# Reading a nanobody interface on a DUF2250 domain, change by change

The target is a DUF2250 domain-containing protein from Thermococci, and the binder is a nanobody; residues are numbered sequentially along each chain.

Target sequence: MAKSPKLMALLKLIDDLGENAYWPQIVNKANNYGLKFIELRPLLEYALKKGYVREEGEIYVINVKIKR

Starting nanobody sequence: QVQLVESGGGLVQAGGSLRLSCAASGSTLSSYEIGWYRQAPGKQRDFLAVISSGGITGYADSVKGRFTISRDNAKNTAYLQMNSLKVEDTAVYYCAAHKLPSPTESYWGQGTQVTVSS

In silico complex, binder last:
Amino acid sequence: MAKSPKLMALLKLIDDLGENAYWPQIVNKANNYGLKFIELRPLLEYALKKGYVREEGEIYVINVKIKR
Amino acid sequence: QVQLVESGGGLVQAGGSLRLSCAASGSTLSSYEIGWYRQAPGKQRDFLAVISSGGITGYADSVKGRFTISRDNAKNTAYLQMNSLKVEDTAVYYCAAHKLPSPTESYWGQGTQVTVSS
Repeated sequence: MAKSPKLMALLKLIDDLGENAYWPQIVNKANNYGLKFIELRPLLEYALKKGYVREEGEIYVINVKIKR
Repeated sequence: QVQLVESGGGLVQAGGSLRLSCAASGSTLSSYEIGWYRQAPGKQRDFLAVISSGGITGYADSVKGRFTISRDNAKNTAYLQMNSLKVEDTAVYYCAAHKLPSPTESYWGQGTQVTVSS
């Protein structure tokens, strides 16, 4: 299944934040990636379930390579 | 187990300011992420602001620059400073405490009414 544009946007956002990928920072920057707040939690839950993202302490970390 | 009580709501003219408080009891807030939300009649509950246990803040676009979330762990209290209020900000305001890293455990206050008159 190809990743959706919205999922790819979330993954890019998390990758860009790096060590600062706290939930509030994801919220702060979401609009810059074309993401609305209401979309974030379902997308993040999906990404966690599929293994695209993992939790590491209080931050989220990407588990996949992102096209730049 | 955390109990939350919001206060500081009331009637204010458009352009005015209010400071809401969210006081916790039963446990410390220090390890919780705190959020502020609001719900107008007939609408879904909207996210406004969030602050991590370490003090990192995030805001919905609709309130950026006007609202400021803060916390005082020594007083076991979180705050929402609301400036430049608009009639559209009229709602019941709720605080919530979310357990990190999973947001599945949440505690909610009963809400405080904010009414903005033109």

The structures and the binding effects described here are all computed with a model, and none of them has been measured.

## Trial 1: E33Q, S102A, S106D

Q: The first trial makes three changes to the starting nanobody. In CDR1, E33Q replaces a negative charge with a neutral amide. In CDR3, S102A removes a hydroxyl and S106D adds a negative charge. What do they do together?

A: Together they bring a predicted gain, and the triple variant becomes the parent sequence. The starting design has no dependable modelled placement, so its contacts can't be compared. In the new model, binder Q33 lies against target W23, D106 forms a salt bridge with target R41, and A102 only grazes target Y60. The acid at 106 probably suits the positive charge of R41, but this trial can't divide the credit among the three changes.

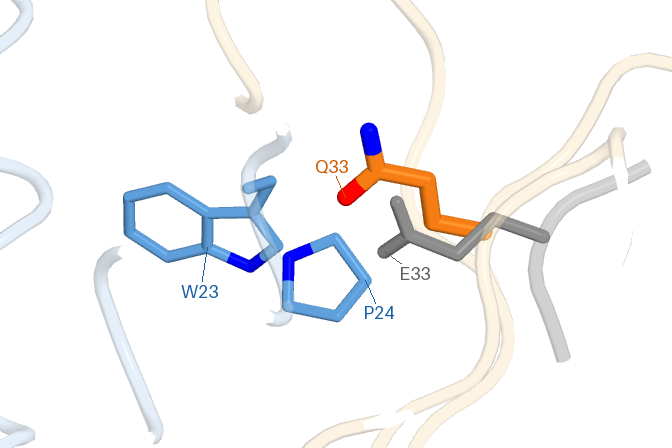
Close-up of E33Q near target residues W23 and P24, with the old side chain in gray, the new one in orange and the target's residues in blue. These views use one predicted model apiece and draw its polar contacts as dashes; the discussion ignores those that don't recur across predictions.

## Trial 2: I51T, S52E, S53A

Q: Three neighbors in CDR2 change at once. I51T swaps a greasy side chain for a smaller polar one, S52E introduces a long acid, and S53A removes a hydroxyl. How does the loop respond?

A: The calculation strongly disfavors this combination, and the parent sequence stays in place. In the parent, binder S52 rests on target P24, the S53 side chain hydrogen-bonds to target E58, and I51 makes only slight contact with P24. The variant has no reliable modelled placement, so its new contacts can't be read. Putting an acid close to the acidic E58 may be part of the problem, though the three changes can't be separated.

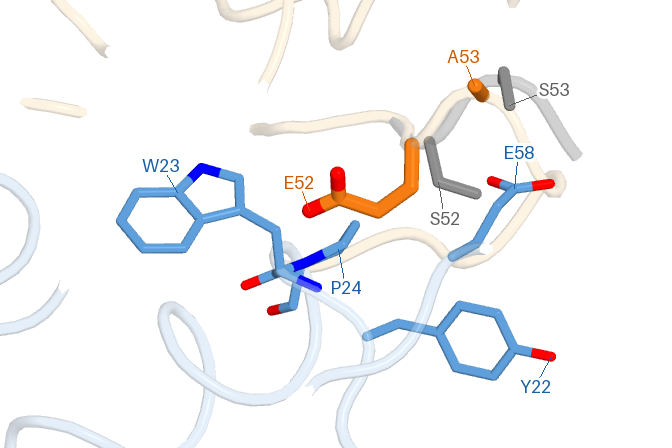
Close-up of S52E and S53A, with the variant laid onto the earlier design's pose, near target residues Y22, W23, P24 and E58.

## Trial 3: Q33M

Q: Position 33 in CDR1 now changes alone. Methionine is about as long as glutamine but has no amide. Is length enough?

A: Q33M comes out behind in the prediction, so Q33 stays. In the parent, binder Q33 lies against target W23; with methionine the model no longer finds a dependable placement. The loss of polarity is a possible reason. The contacts don't settle it, since methionine could in principle also rest against an aromatic ring.

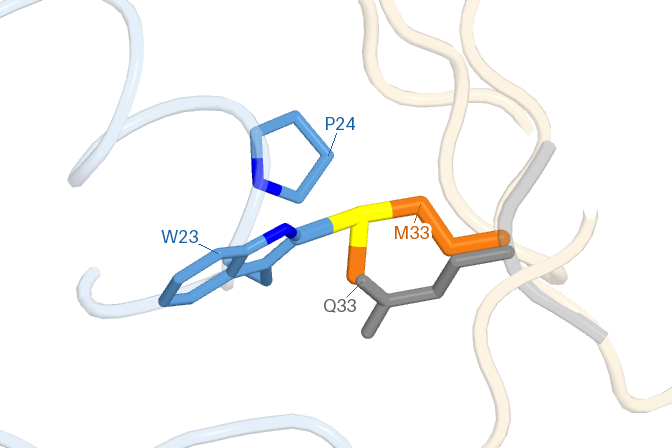
Close-up of Q33M near target residues W23 and P24.

## Trial 4: P101G

Q: P101 sits in CDR3. Changing it to glycine removes the rigid proline ring and leaves no side chain. What happens to the interface?

A: P101G is predicted to be advantageous, and it is carried forward into the parent sequence. Binder P101 rests against target E55, while G101 has only light contact with target L48, E55 and Y60. Elsewhere, binder V50 moves its contact from target V27 to target W23. The smaller residue may let the surrounding surfaces settle differently, but the contacts alone don't explain the gain.

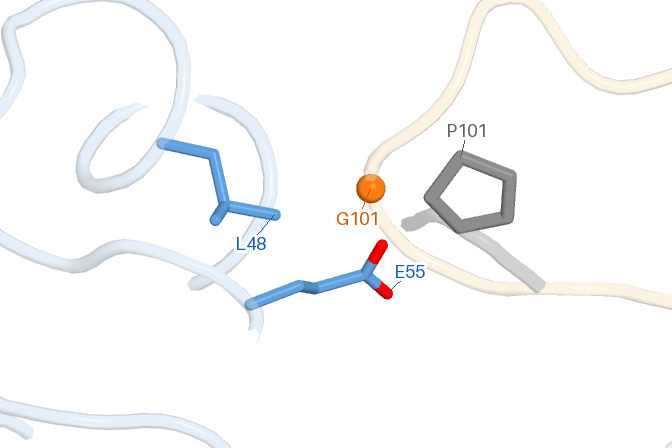
Close-up of P101G near target residues L48 and E55.

## Trial 5: S52I

Q: S52 in CDR2 changes alone, from a small polar serine to a bulkier, greasy isoleucine. Does the added hydrophobic surface help?

A: It is predicted to destabilize the complex by a large margin, and S52 is kept. In the parent, binder S52 sits against target P24. The isoleucine variant has no trustworthy modelled placement. A likely reason is size: the small serine fits beside the target here, and a larger side chain may not.

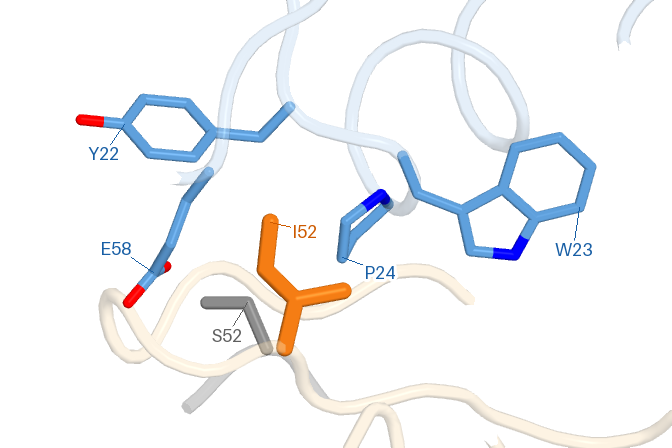
Close-up of S52I, with the variant laid onto the earlier design's pose, near target residues Y22, W23, P24 and E58.

## Trial 6: G58A, D106P

Q: Two distant positions change together. G58A adds a single methyl group in CDR2, and D106P replaces an acid in CDR3 with an uncharged, rigid residue. Can the interface absorb both?

A: The pair brings a large predicted loss, and the parent sequence is unchanged. Before the changes, binder G58 lightly touches target P24 and N28, and binder D106 holds its salt bridge with target R41. Proline has no charge with which to keep that bridge, which probably hurts. The double variant has no clear modelled placement, and this trial doesn't show how much each change contributes.

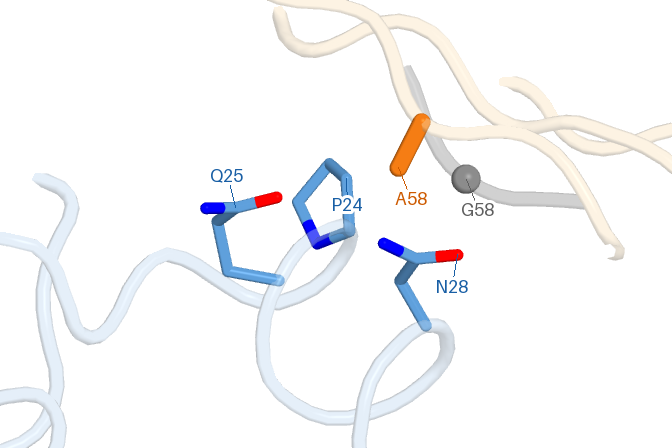
Close-up of G58A near target residues P24, Q25 and N28.

## Trial 7: V50A, T57N

Q: Both changes are in CDR2. V50A trims a greasy side chain, and T57N exchanges a hydroxyl for a larger amide. Where does this leave the nanobody?

A: It falls far behind in the prediction, and neither change is kept. The modelled binding pose also shifts. V50 touches target W23 and P24, whereas A50 keeps only P24. The backbone hydrogen bond from T57 to target N28 disappears, and N57 lies against target Y22 instead. Binder Q33 leaves W23, and its side chain hydrogen-bonds to the backbone of target E58. The smaller residue at 50 offers less greasy surface, a plausible contributor, but the two effects remain entangled.

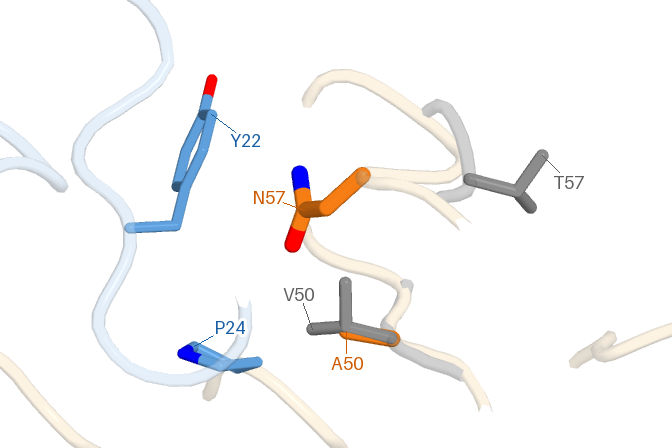
Close-up of V50A and T57N, with the old binder laid onto the new pose, near target residues Y22 and P24.

## Trial 8: G58S

Q: G58 in CDR2 changes alone this time, gaining serine's small, polar side chain. Is there space for it?

A: The calculation disfavors G58S heavily, so the glycine remains. In the parent, binder G58 only brushes target P24 and N28, yet with serine the model reaches no dependable placement. The likely explanation is crowding: glycine has no side chain, and even a small one may be too much this close to the target.

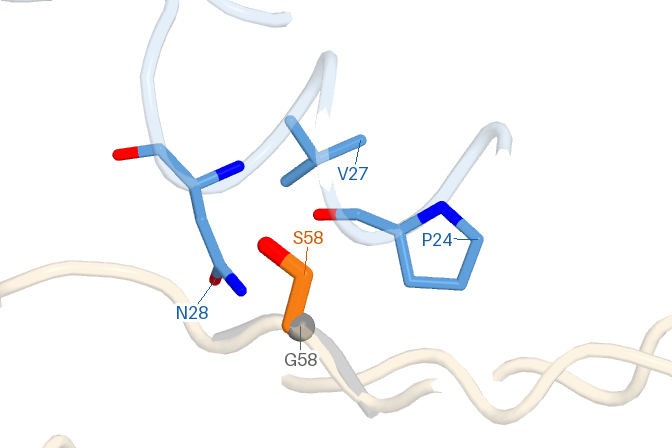
Close-up of G58S, with the variant laid onto the earlier design's pose, near target residues P24, V27 and N28.

## Trial 9: D106Q

Q: D106 in CDR3 becomes glutamine, which is still polar but carries no charge. Does polarity suffice at this position?

A: D106Q is a predicted loss, and D106 stays in the parent sequence. The aspartate forms a salt bridge with target R41, while the glutamine makes no lasting contact with the target. Because this is the only change, the comparison speaks directly to position 106. The negative charge probably matters here, since a neutral residue can't form a salt bridge with arginine.

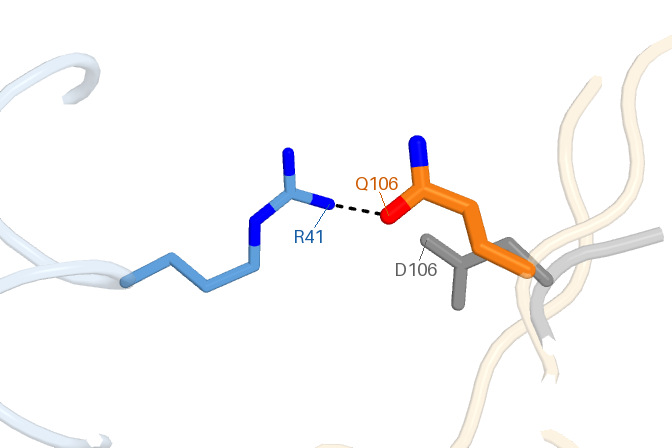
Close-up of D106Q near target residue R41.

## Trial 10: H98F

Q: H98 lies in CDR3. Phenylalanine keeps an aromatic ring but is more hydrophobic than histidine. What does that exchange do?

A: H98F is predicted to stabilize the complex strongly, and it joins the parent sequence. Histidine makes only slight contact with target R41, whereas phenylalanine rests against both target W23 and R41. Binder S52 also gains a side-chain hydrogen bond to target E58. The greasier ring is probably a better partner for the aromatic W23.

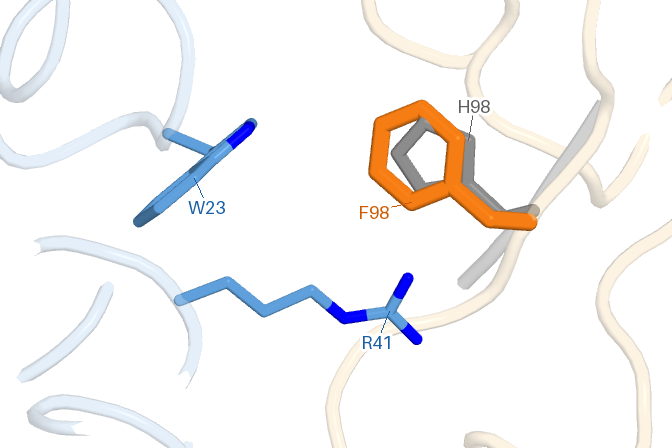
Close-up of H98F near target residues W23 and R41.

## Trial 11: L29F, S53G

Q: L29F puts an aromatic ring in CDR1, and S53G removes a side chain from CDR2. What does the pair achieve?

A: The pair comes out ahead in the prediction and is carried forward. Neither L29 nor F29 has a lasting contact with the target. At 53, the serine's side-chain hydrogen bond to target E58 gives way to one from the glycine's backbone, so that link survives without a side chain. Binder Y37 meanwhile loses its contact with target F37. These contacts don't explain the gain, and it can't be assigned to either change.

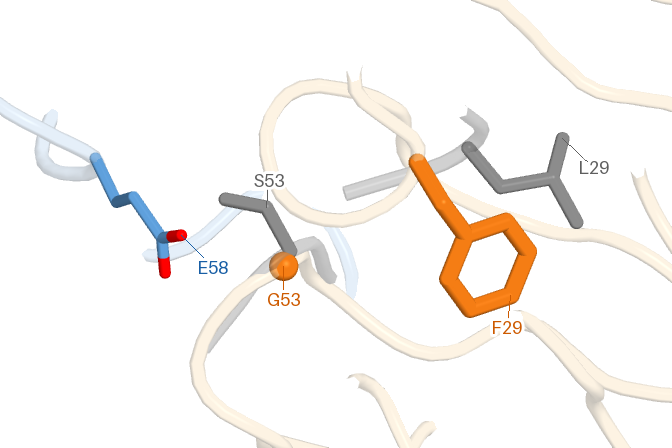
Close-up of S53G and L29F, with target residue E58 drawn.

## Trial 12: L100T

Q: L100 in CDR3 changes from a greasy leucine to a smaller, more polar threonine. How well does the interface cope?

A: L100T is predicted to be severely damaging, and the leucine stays. Binder L100 lies against target W23, R41 and Y60. Threonine keeps W23 and gains a hydrogen bond to Y60, but gives up the contact with R41. Binder S52 and G53 also lose their hydrogen bonds to target E58, and I56 loses target Q25. The new polar contact apparently doesn't make up for the lost hydrophobic surface.

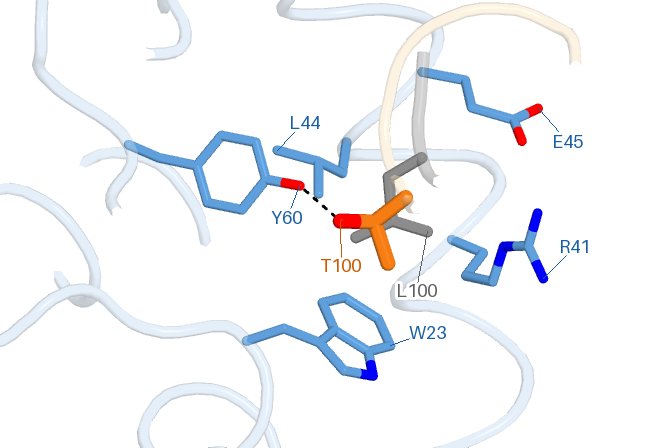
Close-up of L100T near target residues W23, R41, L44, E45 and Y60.

## Trial 13: S52K

Q: In CDR2, S52K introduces a long, positively charged side chain, with the acidic target residue E58 nearby. Does opposite charge help?

A: The prediction is a large loss, so S52 is retained. In the parent, the serine rests on target P24 and its side chain hydrogen-bonds to target E58. The lysine variant has no dependable modelled placement. Attractive charge doesn't rescue it, and lysine's greater size is again a likely reason.

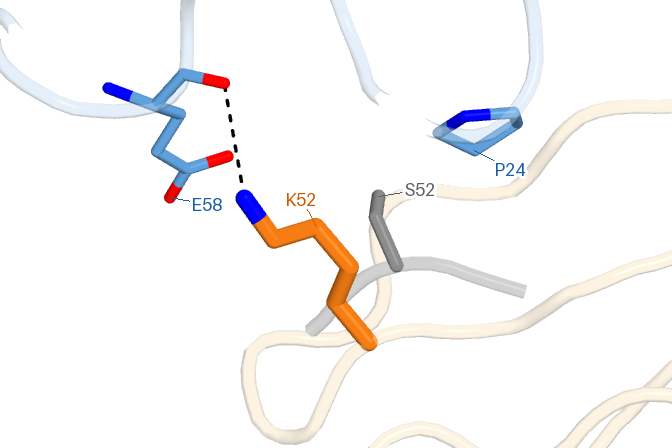
Close-up of S52K near target residues P24 and E58.

## Trial 14: I56L, T57L

Q: Two adjacent CDR2 residues become leucine. I56L rearranges a greasy side chain of the same size, while T57L replaces a polar one with a larger greasy one. Is this a gentle adjustment?

A: Not according to the calculation, which places the pair far behind the parent sequence; neither change is kept. I56 touches target Y22, P24 and Q25, and L56 keeps all but Q25. The backbone hydrogen bond from position 57 to target N28 survives. Binder G53 loses its backbone hydrogen bond to target E58, while P103 gains contact with target E45. These modest shifts don't clearly account for so large a loss, and the two changes aren't separated.

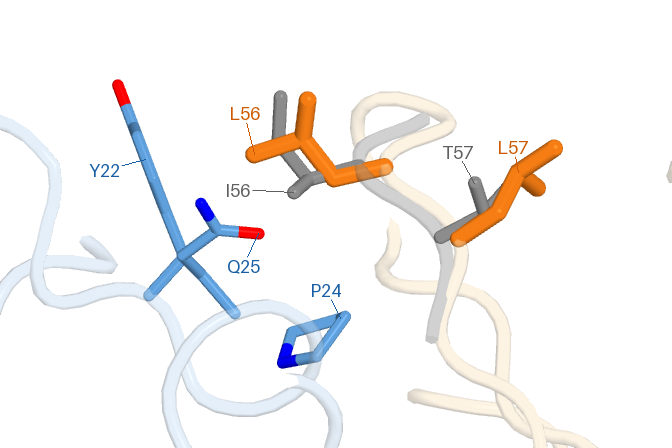
Close-up of I56L and T57L near target residues Y22, P24 and Q25.

## Trial 15: L100N

Q: L100 in CDR3 is changed again, now to asparagine, a polar amide. Can hydrogen bonding replace a greasy contact?

A: L100N is strongly disfavored by the calculation, and L100 remains. Asparagine still touches target Y60 and gains side-chain hydrogen bonds to Y60 and to the backbone of target E58. It loses target W23 and R41, however, and binder S52, G53 and G54 all lose their hydrogen bonds to E58. As with threonine, added polarity seems a poor substitute for leucine's hydrophobic surface.

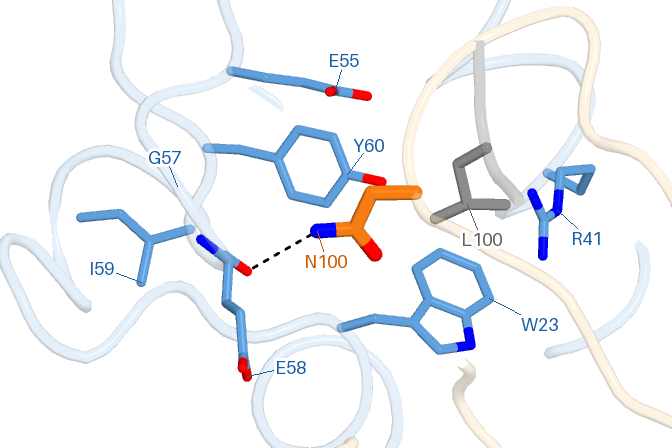
Close-up of L100N near target residues W23, R41, E55, G57, E58, I59 and Y60.

## Trial 16: S52D, G58A, L100Q

Q: This trial changes two CDR2 positions and one in CDR3. S52D adds an acid, G58A adds a methyl group, and L100Q trades a greasy side chain for a polar amide. What is the combined effect?

A: The combination is predicted to destabilize the complex greatly, and the parent sequence holds. It alters S52, which contacts target P24 and E58; G58, which sits close to P24 and N28; and L100, which lies against W23, R41 and Y60. No reliable placement emerges for the variant. An acid facing the acidic E58 is unlikely to help, but the individual shares of the loss are unknown.

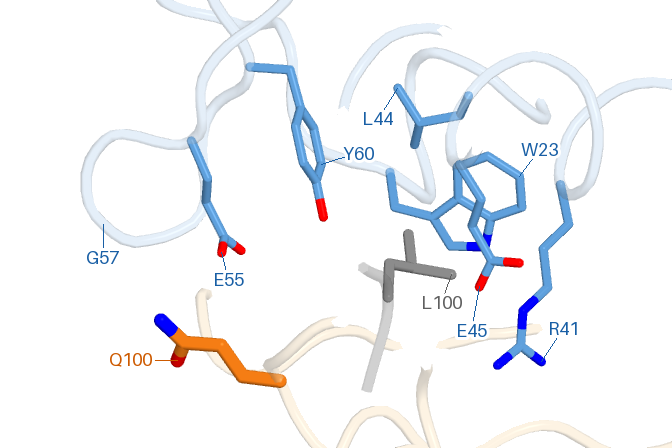
Close-up of L100Q, with the variant laid onto the earlier design's pose, near target residues W23, R41, L44, E45, E55, G57 and Y60.

## Trial 17: Q33M, G58T

Q: Q33M returns in CDR1, now paired with G58T, which gives the CDR2 glycine position a branched side chain. How does the pair fare?

A: It suffers a large predicted loss, and both original residues stay. The parent has Q33 against target W23 and G58 just touching target P24 and N28; the variant has no clear modelled placement. Crowding at 58 is a reasonable suspect, as threonine is larger than glycine, but the trial doesn't isolate it.

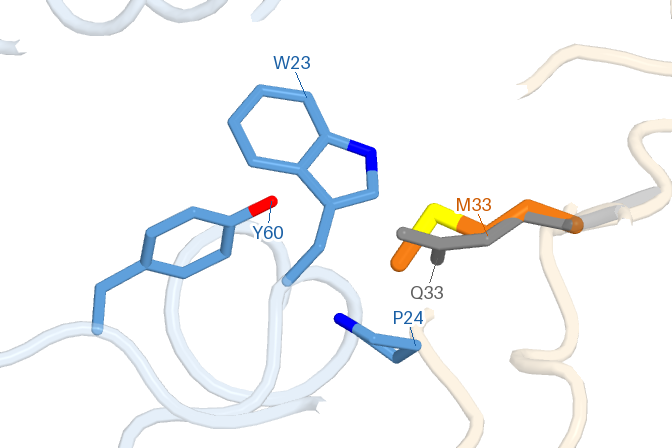
Close-up of Q33M, with the variant laid onto the earlier design's pose, near target residues W23, P24 and Y60.

## Trial 18: Q33E, G53S, D106S

Q: Three positions go back to their residues in the starting nanobody: Q33E in CDR1, G53S in CDR2 and D106S in CDR3. Does the rest of the parent sequence compensate?

A: It doesn't in the prediction, which puts the triple variant far behind, so the parent sequence is kept. The parent uses Q33 against target W23, the G53 backbone to hydrogen-bond to target E58, and D106 to form a salt bridge with target R41. The variant has no dependable placement. Serine's lack of charge at 106 probably contributes, though the trial can't apportion the loss.

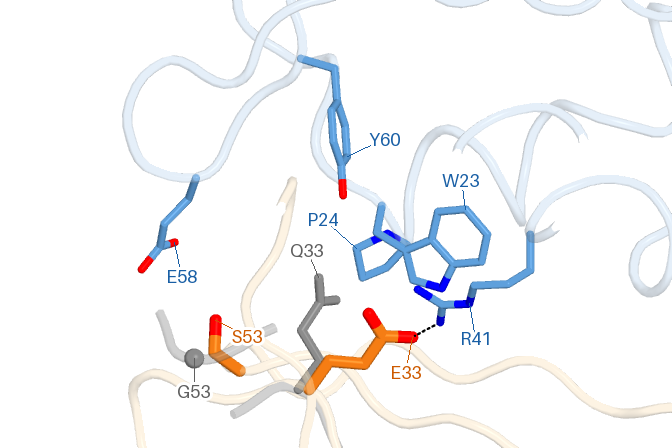
Close-up of Q33E and G53S near target residues W23, P24, R41, E58 and Y60.

## The final design

The best design overall is the parent sequence set in trial 11. It is predicted to bind far better than the starting nanobody, and its modelled interface is a confident one.

Final nanobody sequence: QVQLVESGGGLVQAGGSLRLSCAASGSTFSSYQIGWYRQAPGKQRDFLAVISGGGITGYADSVKGRFTISRDNAKNTAYLQMNSLKVEDTAVYYCAAFKLGAPTEDYWGQGTQVTVSS

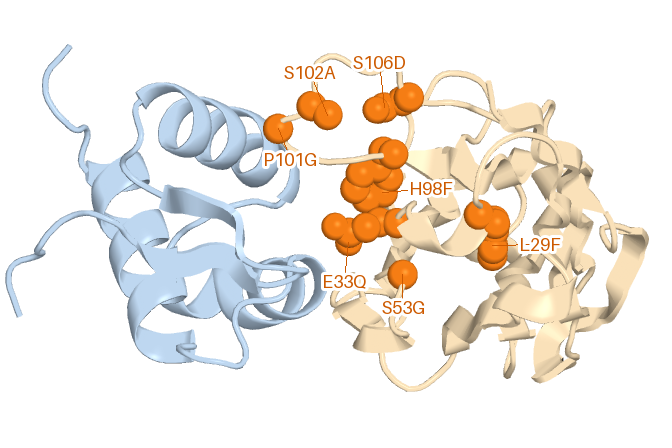
The whole final complex, with the target in pale blue, the binder in pale orange, and the side chains that differ from the start as orange spheres.

## What this target wants from a binder

The predictions favor a hydrophobic CDR3 surface against target W23 and R41. Binder F98 and L100 supply it, and L100 also reaches target Y60. Phenylalanine is clearly preferred to histidine at 98. At 100, threonine and asparagine each fail alone despite new hydrogen bonds, so polar replacements are best avoided.

Nearby, position 106 favors a negative charge to pair with target R41. Neutral glutamine is worse on its own; proline and serine appear only in losing combinations.

CDR2 needs a close fit beside target P24, N28 and E58. At 52, small serine is favored: isoleucine and lysine each bring large losses alone, and both acids do poorly in combinations. At 58, glycine is favored, with serine heavily disfavored alone and alanine and threonine present only in losing groups. Glycine at 53 can reach E58 through its backbone, but its separate benefit is unproven.

In CDR1, neutral, polar glutamine at 33 suits the spot beside W23 better than methionine, while the case against glutamate rests on combined changes. V50, I56 and T57 also touch the target and are sensible to preserve, although their individual importance remains untested.

The practical advice is to keep the greasy CDR3 contacts and the acid at 106, and to avoid adding bulk at 52 or 58. A new hydrogen bond or a favorable charge is no guarantee of a better prediction if it disturbs that fit.